# A helical minibinder against a SycD/LcrH family chaperone

The starting design was a 65-residue minibinder that laid two helices against a SycD/LcrH family type III secretion chaperone from Enterobacteriaceae. All structures and binding outcomes described here were computed rather than measured.

Target sequence: MDNENDVLMEDLLSKISEENREQFIEDLFESGATRKQLYGIPDSLMNGFYACAYEYYQKGEIDKAEHFFKFLMMYDFYNPDYAFGLAAVYQLKQDYKHALDIYAIAYALDDDNLRAIFEAGQCYMHLHNYSKARDSFEEVVAHEKDPELVKRAEVYLKALTKINDSDEDHNHVRNNK

Starting binder sequence: MLDELEKEEIDLQEKLQELYKKLVKPSSDPDGDPDDTEKIADEIYDAIVELNKVEEEIYRAERRR

Here is the predicted structure of the unmutated complex.
Amino acid sequence: MDNENDVLMEDLLSKISEENREQFIEDLFESGATRKQLYGIPDSLMNGFYACAYEYYQKGEIDKAEHFFKFLMMYDFYNPDYAFGLAAVYQLKQDYKHALDIYAIAYALDDDNLRAIFEAGQCYMHLHNYSKARDSFEEVVAHEKDPELVKRAEVYLKALTKINDSDEDHNHVRNNK
Amino acid sequence: MLDELEKEEIDLQEKLQELYKKLVKPSSDPDGDPDDTEKIADEIYDAIVELNKVEEEIYRAERRR
């Protein structure tokens, strides 16, 4: 019980990401609704609020950006831009674990969005999970078409090579113990 | 308790739509008061904060079942 919110989040993700998730989404399509559609929220409102959220994020008004992106994502779960925006807010707040969960959703919704994988790599760097950070940046280098993002990922991979050399020396000492 | 939360949800959704209509309504008044626009934007933000709380409470209530 160290973290009731983490337990609740893991339970939600489990129910959503299993066969129940696909059935739940199919039930929504059979009923004809995301939340915005169910309550008649117009696309112009959603687009306007997205612009507001993005602007608040750019200005550093992080609490405002967070609330707008939460609304947007809850009311249109299928829009990867909303998920990406919420993850970026969590990353800026240094809540890298929640940022990683939401970047995974953004990537699941748009598997061409290797920017989400790049940002996940940065989050793994901050969490000192260098193995997963390497996996993330290698995925970007292998598949991303934007050469500027590839160059940025390669810089991280070079830095990670130096860390691995140091970690292997420490792991060798630990393994002798 | 869930019925009361869903009533609040609907009320806040309607409030948000009305506030947004006021915010984006074209004013042919070039001297329109920018303080009114900022007040409407603040009301929208407050309503979003409240609606997000209501949505979280609805989620928690549905999970208890």

From the binder's first helix, Glu9, Gln13, Leu16, Gln17 and Tyr20 followed a target surface running from Arg35 and Tyr39 to Leu45 and Phe49. From the second, Ile44, Tyr45, Ile48, Leu51, Asn52 and Glu55 covered a largely aromatic stretch of target His67, Phe68, Phe71, Met74 and Tyr75. Each candidate was built on, and compared with, the best design so far, called the baseline.

## Ile10Met + Glu56Tyr

Our calculations indicated that Ile10Met + Glu56Tyr strongly disfavored complex formation. Binder Ile10, on the first helix, had only grazed target Tyr39, and Glu56, on the second, had no steady partner. The candidate could not be placed reliably, a loss these sparse contacts did not explain.

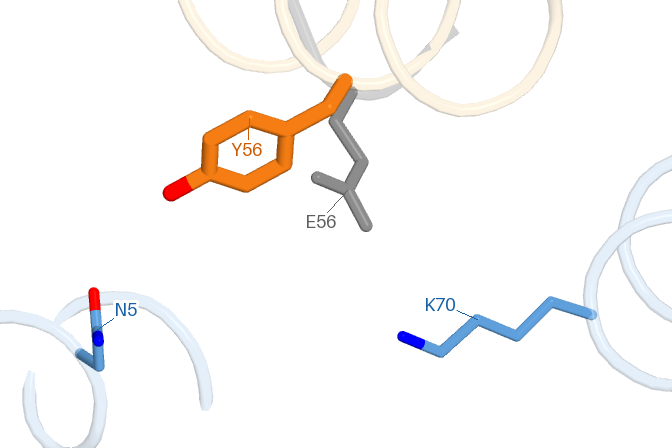
Glu56Tyr overlaid on the earlier pose near target Asn5 and Lys70, with the old side chain gray, the new one orange and target residues blue. Throughout, dashed lines are the polar contacts of just the one model drawn; the description keeps to bonds found in a majority of the models.

## Tyr45Ile + Glu56Ile + Arg60Leu

Against the baseline, Tyr45Ile + Glu56Ile + Arg60Leu was predicted to bind far worse. Of these second-helix residues, only Tyr45 had engaged the target, lying against Lys64, His67 and Phe68. No dependable pose emerged. Isoleucine may have suited that partly polar patch poorly, although the other substitutions also stripped charges from the binder's surface.

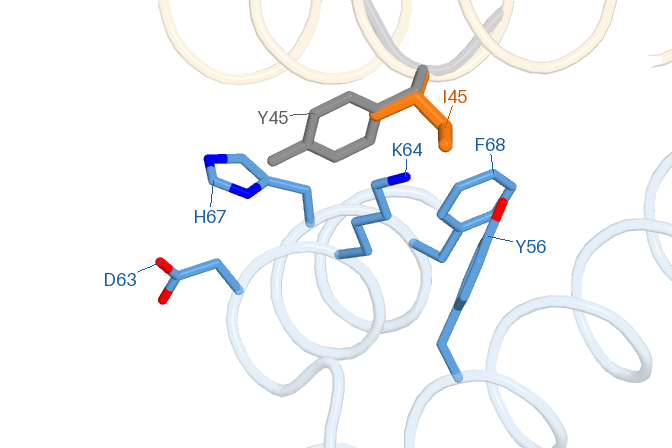
Tyr45Ile overlaid on the earlier pose near target Lys64, His67 and Phe68.

## Gln17Trp + Asn52Phe

The computed verdict on Gln17Trp + Asn52Phe was greatly reduced binding. Binder Gln17 had rested on target Pro42 and Leu45, while Asn52 had hydrogen-bonded to the backbone of target His67 and touched Met74. The candidate's placement was uncertain. Either large ring could have crowded the interface, and phenylalanine could not supply asparagine's hydrogen bond.

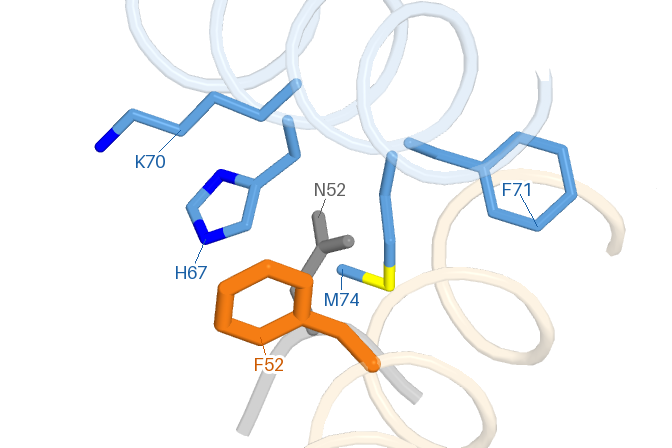
Asn52Phe beside target His67, Lys70, Phe71 and Met74.

## Gln17Phe + Glu55Arg

In this model, Gln17Phe + Glu55Arg left the binder much worse at binding. Binder Glu55 had formed a salt bridge with target Arg35 and a hydrogen bond with Tyr75. No trustworthy pose remained. Arginine may have repelled target Arg35, or an aromatic residue at binder position 17 may again have been too bulky.

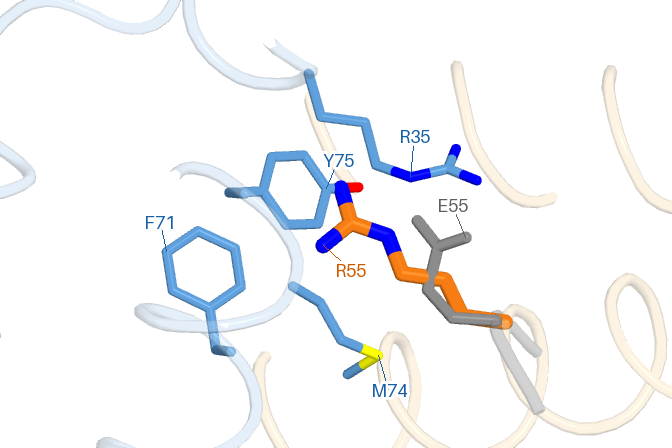
Glu55Arg overlaid on the earlier pose near target Arg35, Phe71, Met74 and Tyr75.

## Glu56Ala + Tyr59Glu

There was reason to expect much weaker binding from Glu56Ala + Tyr59Glu. Late in the second helix, Glu56 had lacked a stable contact and Tyr59 had just brushed target Leu8. The candidate found no convincing position on the target, for reasons the contacts left unclear.

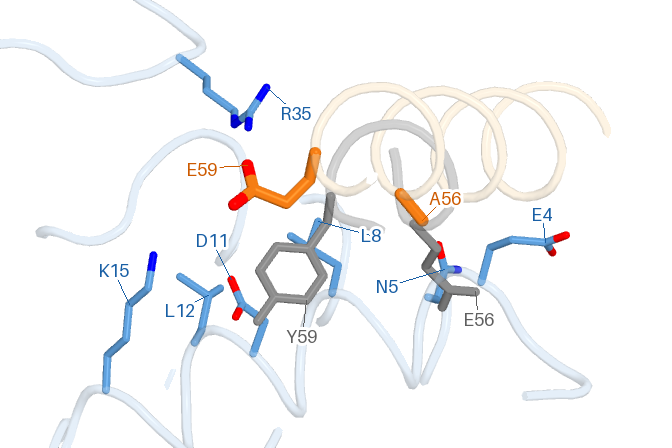
Tyr59Glu and Glu56Ala near target Asn5, Leu8, Asp11 and Arg35.

## Tyr20His + Tyr59Thr

With Tyr20His + Tyr59Thr, predicted affinity fell sharply. Binder Tyr20 had lain across target Ser44, Leu45, Gly48 and Phe49 and hydrogen-bonded to the Ser44 backbone, whereas Tyr59 was peripheral. The pose became unreliable, plausibly because the shorter histidine could not both cover that surface and reach the backbone. The baseline remained the starting design.

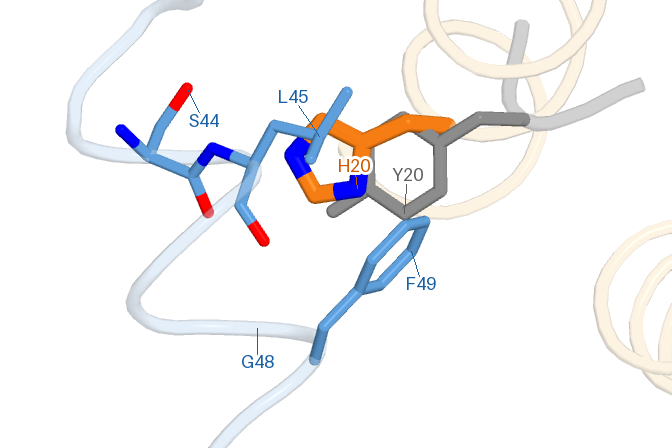
Tyr20His beside target Ser44, Leu45, Gly48 and Phe49.

## Ser27Arg + Glu55Val

Our calculations indicated that Ser27Arg + Glu55Val strongly favored complex formation. Binder position 27 made no steady contact before or after. Val55 gave up glutamate's salt bridge and hydrogen bond but packed against target Arg35, Met74 and Tyr75. Meanwhile, binder Glu9 gained a hydrogen bond to target Tyr75, and binder Asn52 reached Phe71.

A compact nonpolar group probably suited this pocket better than a carboxylate, which is costly to take out of water, though valine was not tested alone. Both substitutions entered the baseline.

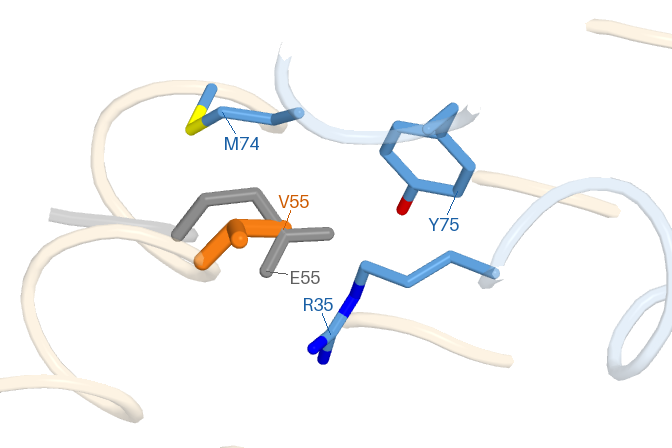
Glu55Val beside target Arg35, Met74 and Tyr75.

## Ala41Leu + Leu51Thr

Relative to that baseline, Ala41Leu + Leu51Thr was predicted to bind better. Leu41 extended the second helix's reach just to target Cys52 and Tyr56, and Thr51 kept leucine's contacts with target Phe71 and Tyr75. Binder Ile48 now met Phe71, while binder Arg63 lost its salt bridge to target Asp11. The smaller threonine may have let the helix settle onto the aromatic rings. Both substitutions were carried forward.

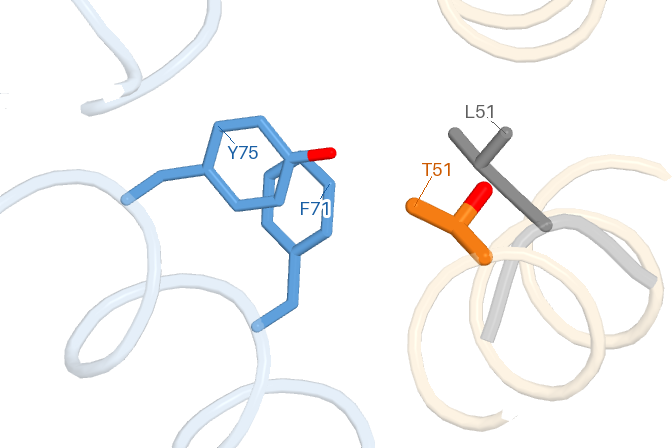
Leu51Thr beside target Phe71 and Tyr75.

## Val49Ile + Arg60Gly + Glu62Phe

The computed verdict on Val49Ile + Arg60Gly + Glu62Phe was essentially unchanged binding. Binder Ile49 leaned on target His67 as valine had, and positions 60 and 62 had no steady target contact in either form. The added nonpolar surface apparently found no new partner, and the baseline was retained.

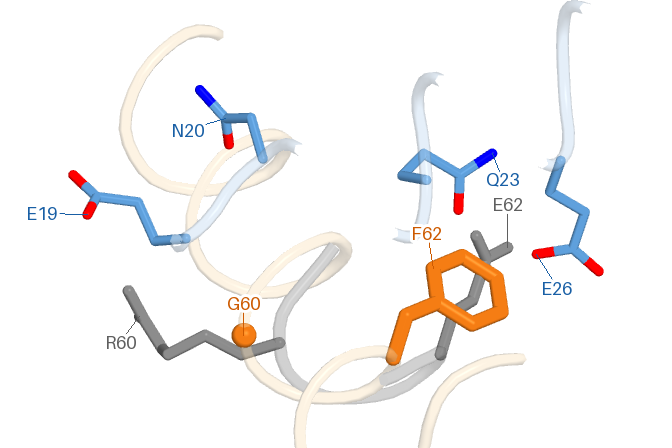
Glu62Phe and Arg60Gly, shown with target Glu19, Asn20, Gln23 and Glu26.

## Ile48Ser + Asn52Met

In this model, Ile48Ser + Asn52Met made the binder far poorer at binding. Binder Ile48 had nestled among target Phe49, His67, Phe68 and Phe71; serine kept only the packing on Phe71 and hydrogen-bonded to His67. Met52 spread over target His67, Lys70, Phe71 and Met74 but lacked asparagine's backbone bond.

The pose shifted, and binder Tyr20 lost its hold on target Ser44. New contacts, including a salt bridge from binder Glu38 to target Lys59, apparently could not compensate for the disrupted center. The candidate was dropped.

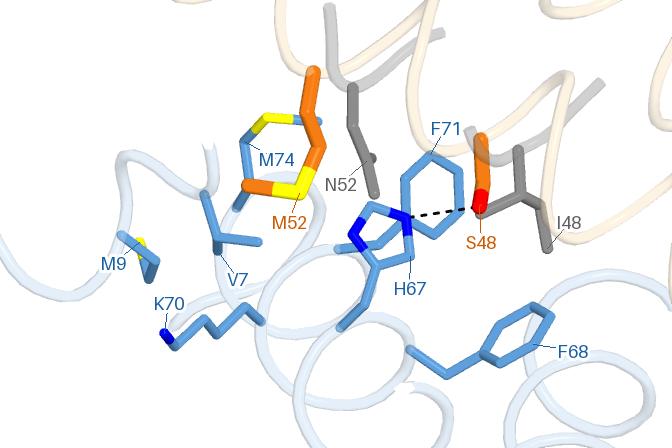
Asn52Met and Ile48Ser among target His67, Phe68, Lys70, Phe71 and Met74.

## Gln13Leu + Pro26Thr + Tyr45Asp

There was reason to expect stronger binding from Gln13Leu + Pro26Thr + Tyr45Asp. Binder Gln13 had touched target Tyr39 and hydrogen-bonded to Tyr75; leucine lost the bond but contacted Tyr39, Ile41, Phe71 and Tyr75, a fitting environment for a hydrocarbon side chain.

Binder Asp45 stayed against target Lys64 and Phe68 and preserved the hydrogen bond to His67 that tyrosine made in the baseline. Its negative charge may have suited the lysine. Position 26 had no steady contact either way. The contributions were not separated, and all three substitutions joined the baseline.

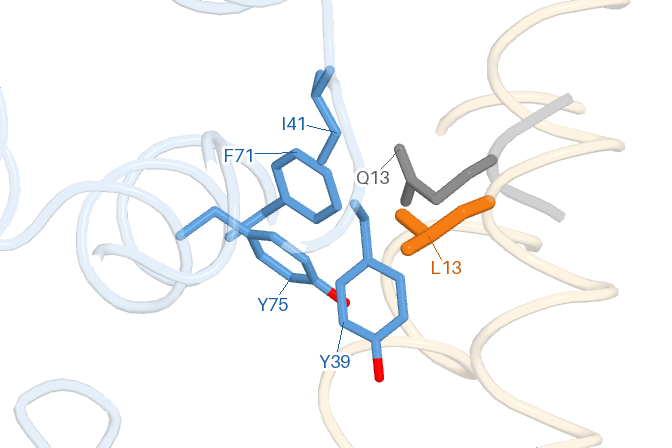
Gln13Leu among target Tyr39, Ile41, Phe71 and Tyr75.

## Glu9Val + Arg27Phe

With Glu9Val + Arg27Phe, predicted affinity dropped steeply. Binder Glu9 had paired with target Arg35 and hydrogen-bonded to Tyr39 and Tyr75, while Arg27 only skimmed target Cys52 and Glu55. No credible pose was obtained. Valine's inability to sustain that polar network was the likelier cause, and neither substitution was kept.

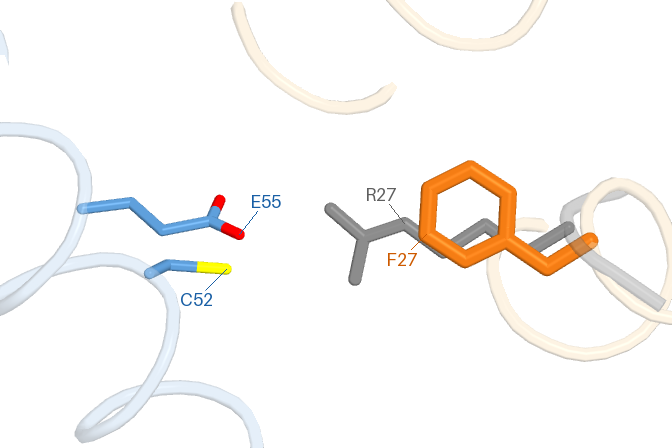
Arg27Phe overlaid on the earlier pose near target Cys52 and Glu55.

## Glu56Asp + Tyr59Thr

Our calculations indicated that Glu56Asp + Tyr59Thr was about neutral toward complex formation. In this baseline, binder Glu56 touched target Leu8 and formed a salt bridge with Lys70; the shorter aspartate met Asn5 instead. Binder Thr59 exchanged tyrosine's contact with target Val7 for a glancing one with Leu8. These edge contacts seemed dispensable, and the baseline stood.

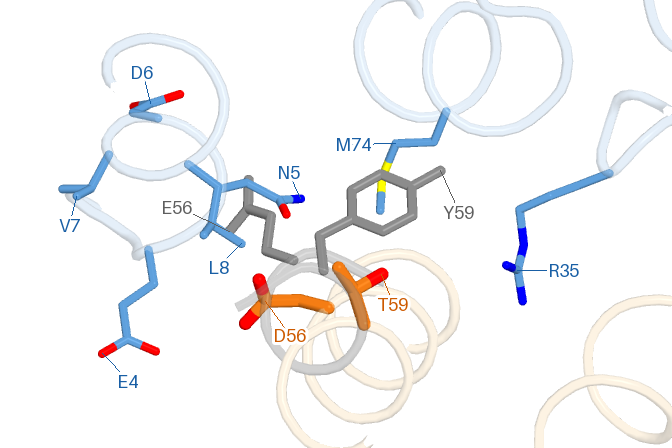
Tyr59Thr and Glu56Asp near target Asn5, Val7 and Leu8.

## Glu38Asp + Tyr59Glu + Arg63Met

Compared with the baseline, Glu38Asp + Tyr59Glu + Arg63Met was predicted to bind equivalently and was not adopted. Binder positions 38 and 63 lost faint contacts with target Lys64 and Val7, respectively. Binder Glu59 traded packing on Val7 for a salt bridge with target Arg35, perhaps worth little at an exposed edge. Both replacements of Tyr59 had now proved tolerable, suggesting that their earlier failures depended on the accompanying substitutions or the older baseline.

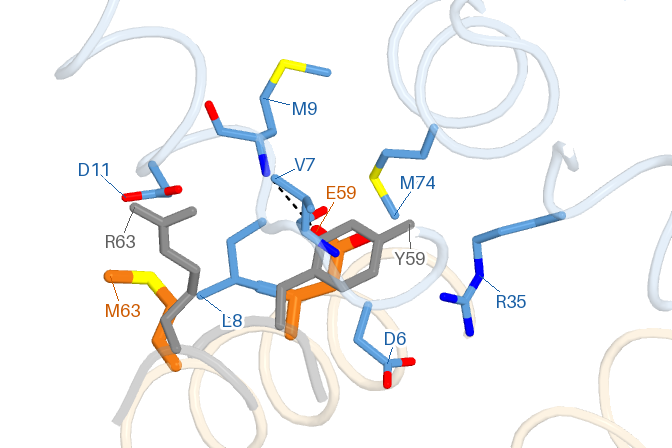
Tyr59Glu and Arg63Met near target Val7, Asp11 and Arg35.

## Glu9Arg + Leu13Met + Arg63Trp

The computed verdict on Glu9Arg + Leu13Met + Arg63Trp was reduced binding. Binder Arg9 still touched target Tyr39 and bonded to Tyr75, but lost the Arg35 salt bridge and the Tyr39 hydrogen bond. Met13 no longer reached Tyr39, and Trp63 found no steady partner. Binder Asp45, Thr51 and Val55 also lost some packing. Charge reversal beside target Arg35 was a plausible contributor, and the candidate was set aside.

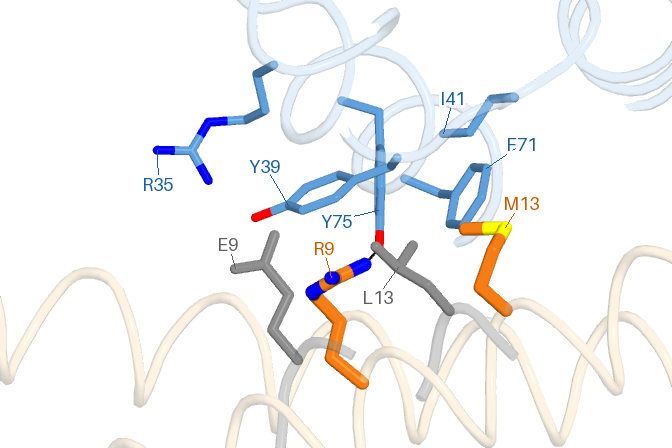
Leu13Met and Glu9Arg beside target Arg35, Tyr39, Ile41, Phe71 and Tyr75.

## The final design and the target's preferences

The best design carried Gln13Leu + Pro26Thr + Ser27Arg + Ala41Leu + Tyr45Asp + Leu51Thr + Glu55Val. It had a confidently modelled interface and was predicted to bind far better than the start.

Final binder sequence: MLDELEKEEIDLLEKLQELYKKLVKTRSDPDGDPDDTEKILDEIDDAIVETNKVVEEIYRAERRR

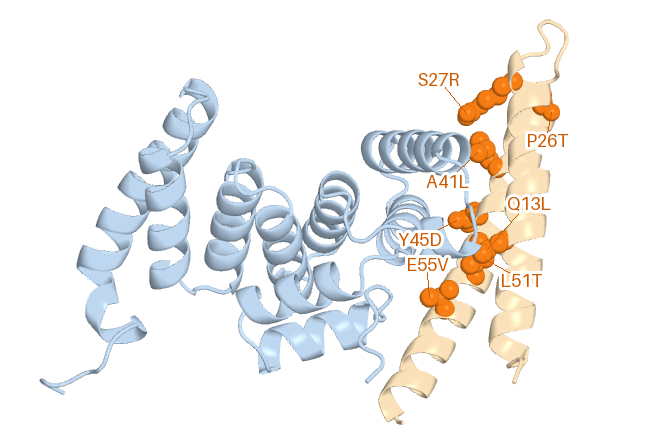
The final complex, with the target pale blue, the binder pale orange and side chains that differ from the start as orange spheres.

Because substitutions came in groups, preferences at single positions remained inferences. The predictions favored a nonpolar center over target Phe49, Phe68, Phe71 and Tyr75, supplied by binder Leu13, Leu16, Ile44 and Ile48, with compact Thr51 and Val55 alongside. They also favored well-placed polar groups on the binder: Glu9 facing target Arg35, Tyr39 and Tyr75; Asp45 near Lys64 and His67; and Tyr20 and Asn52 bonding to the target backbone.

The predictions argued against designs with arginine at binder positions 9 or 55, aromatic bulk at 17, a small polar residue at 48, or loss of the hydrogen bonds from 9, 20 and 52. Position 56 fared best when acidic, while changes at 59, 60 and 62 offered no predicted gain.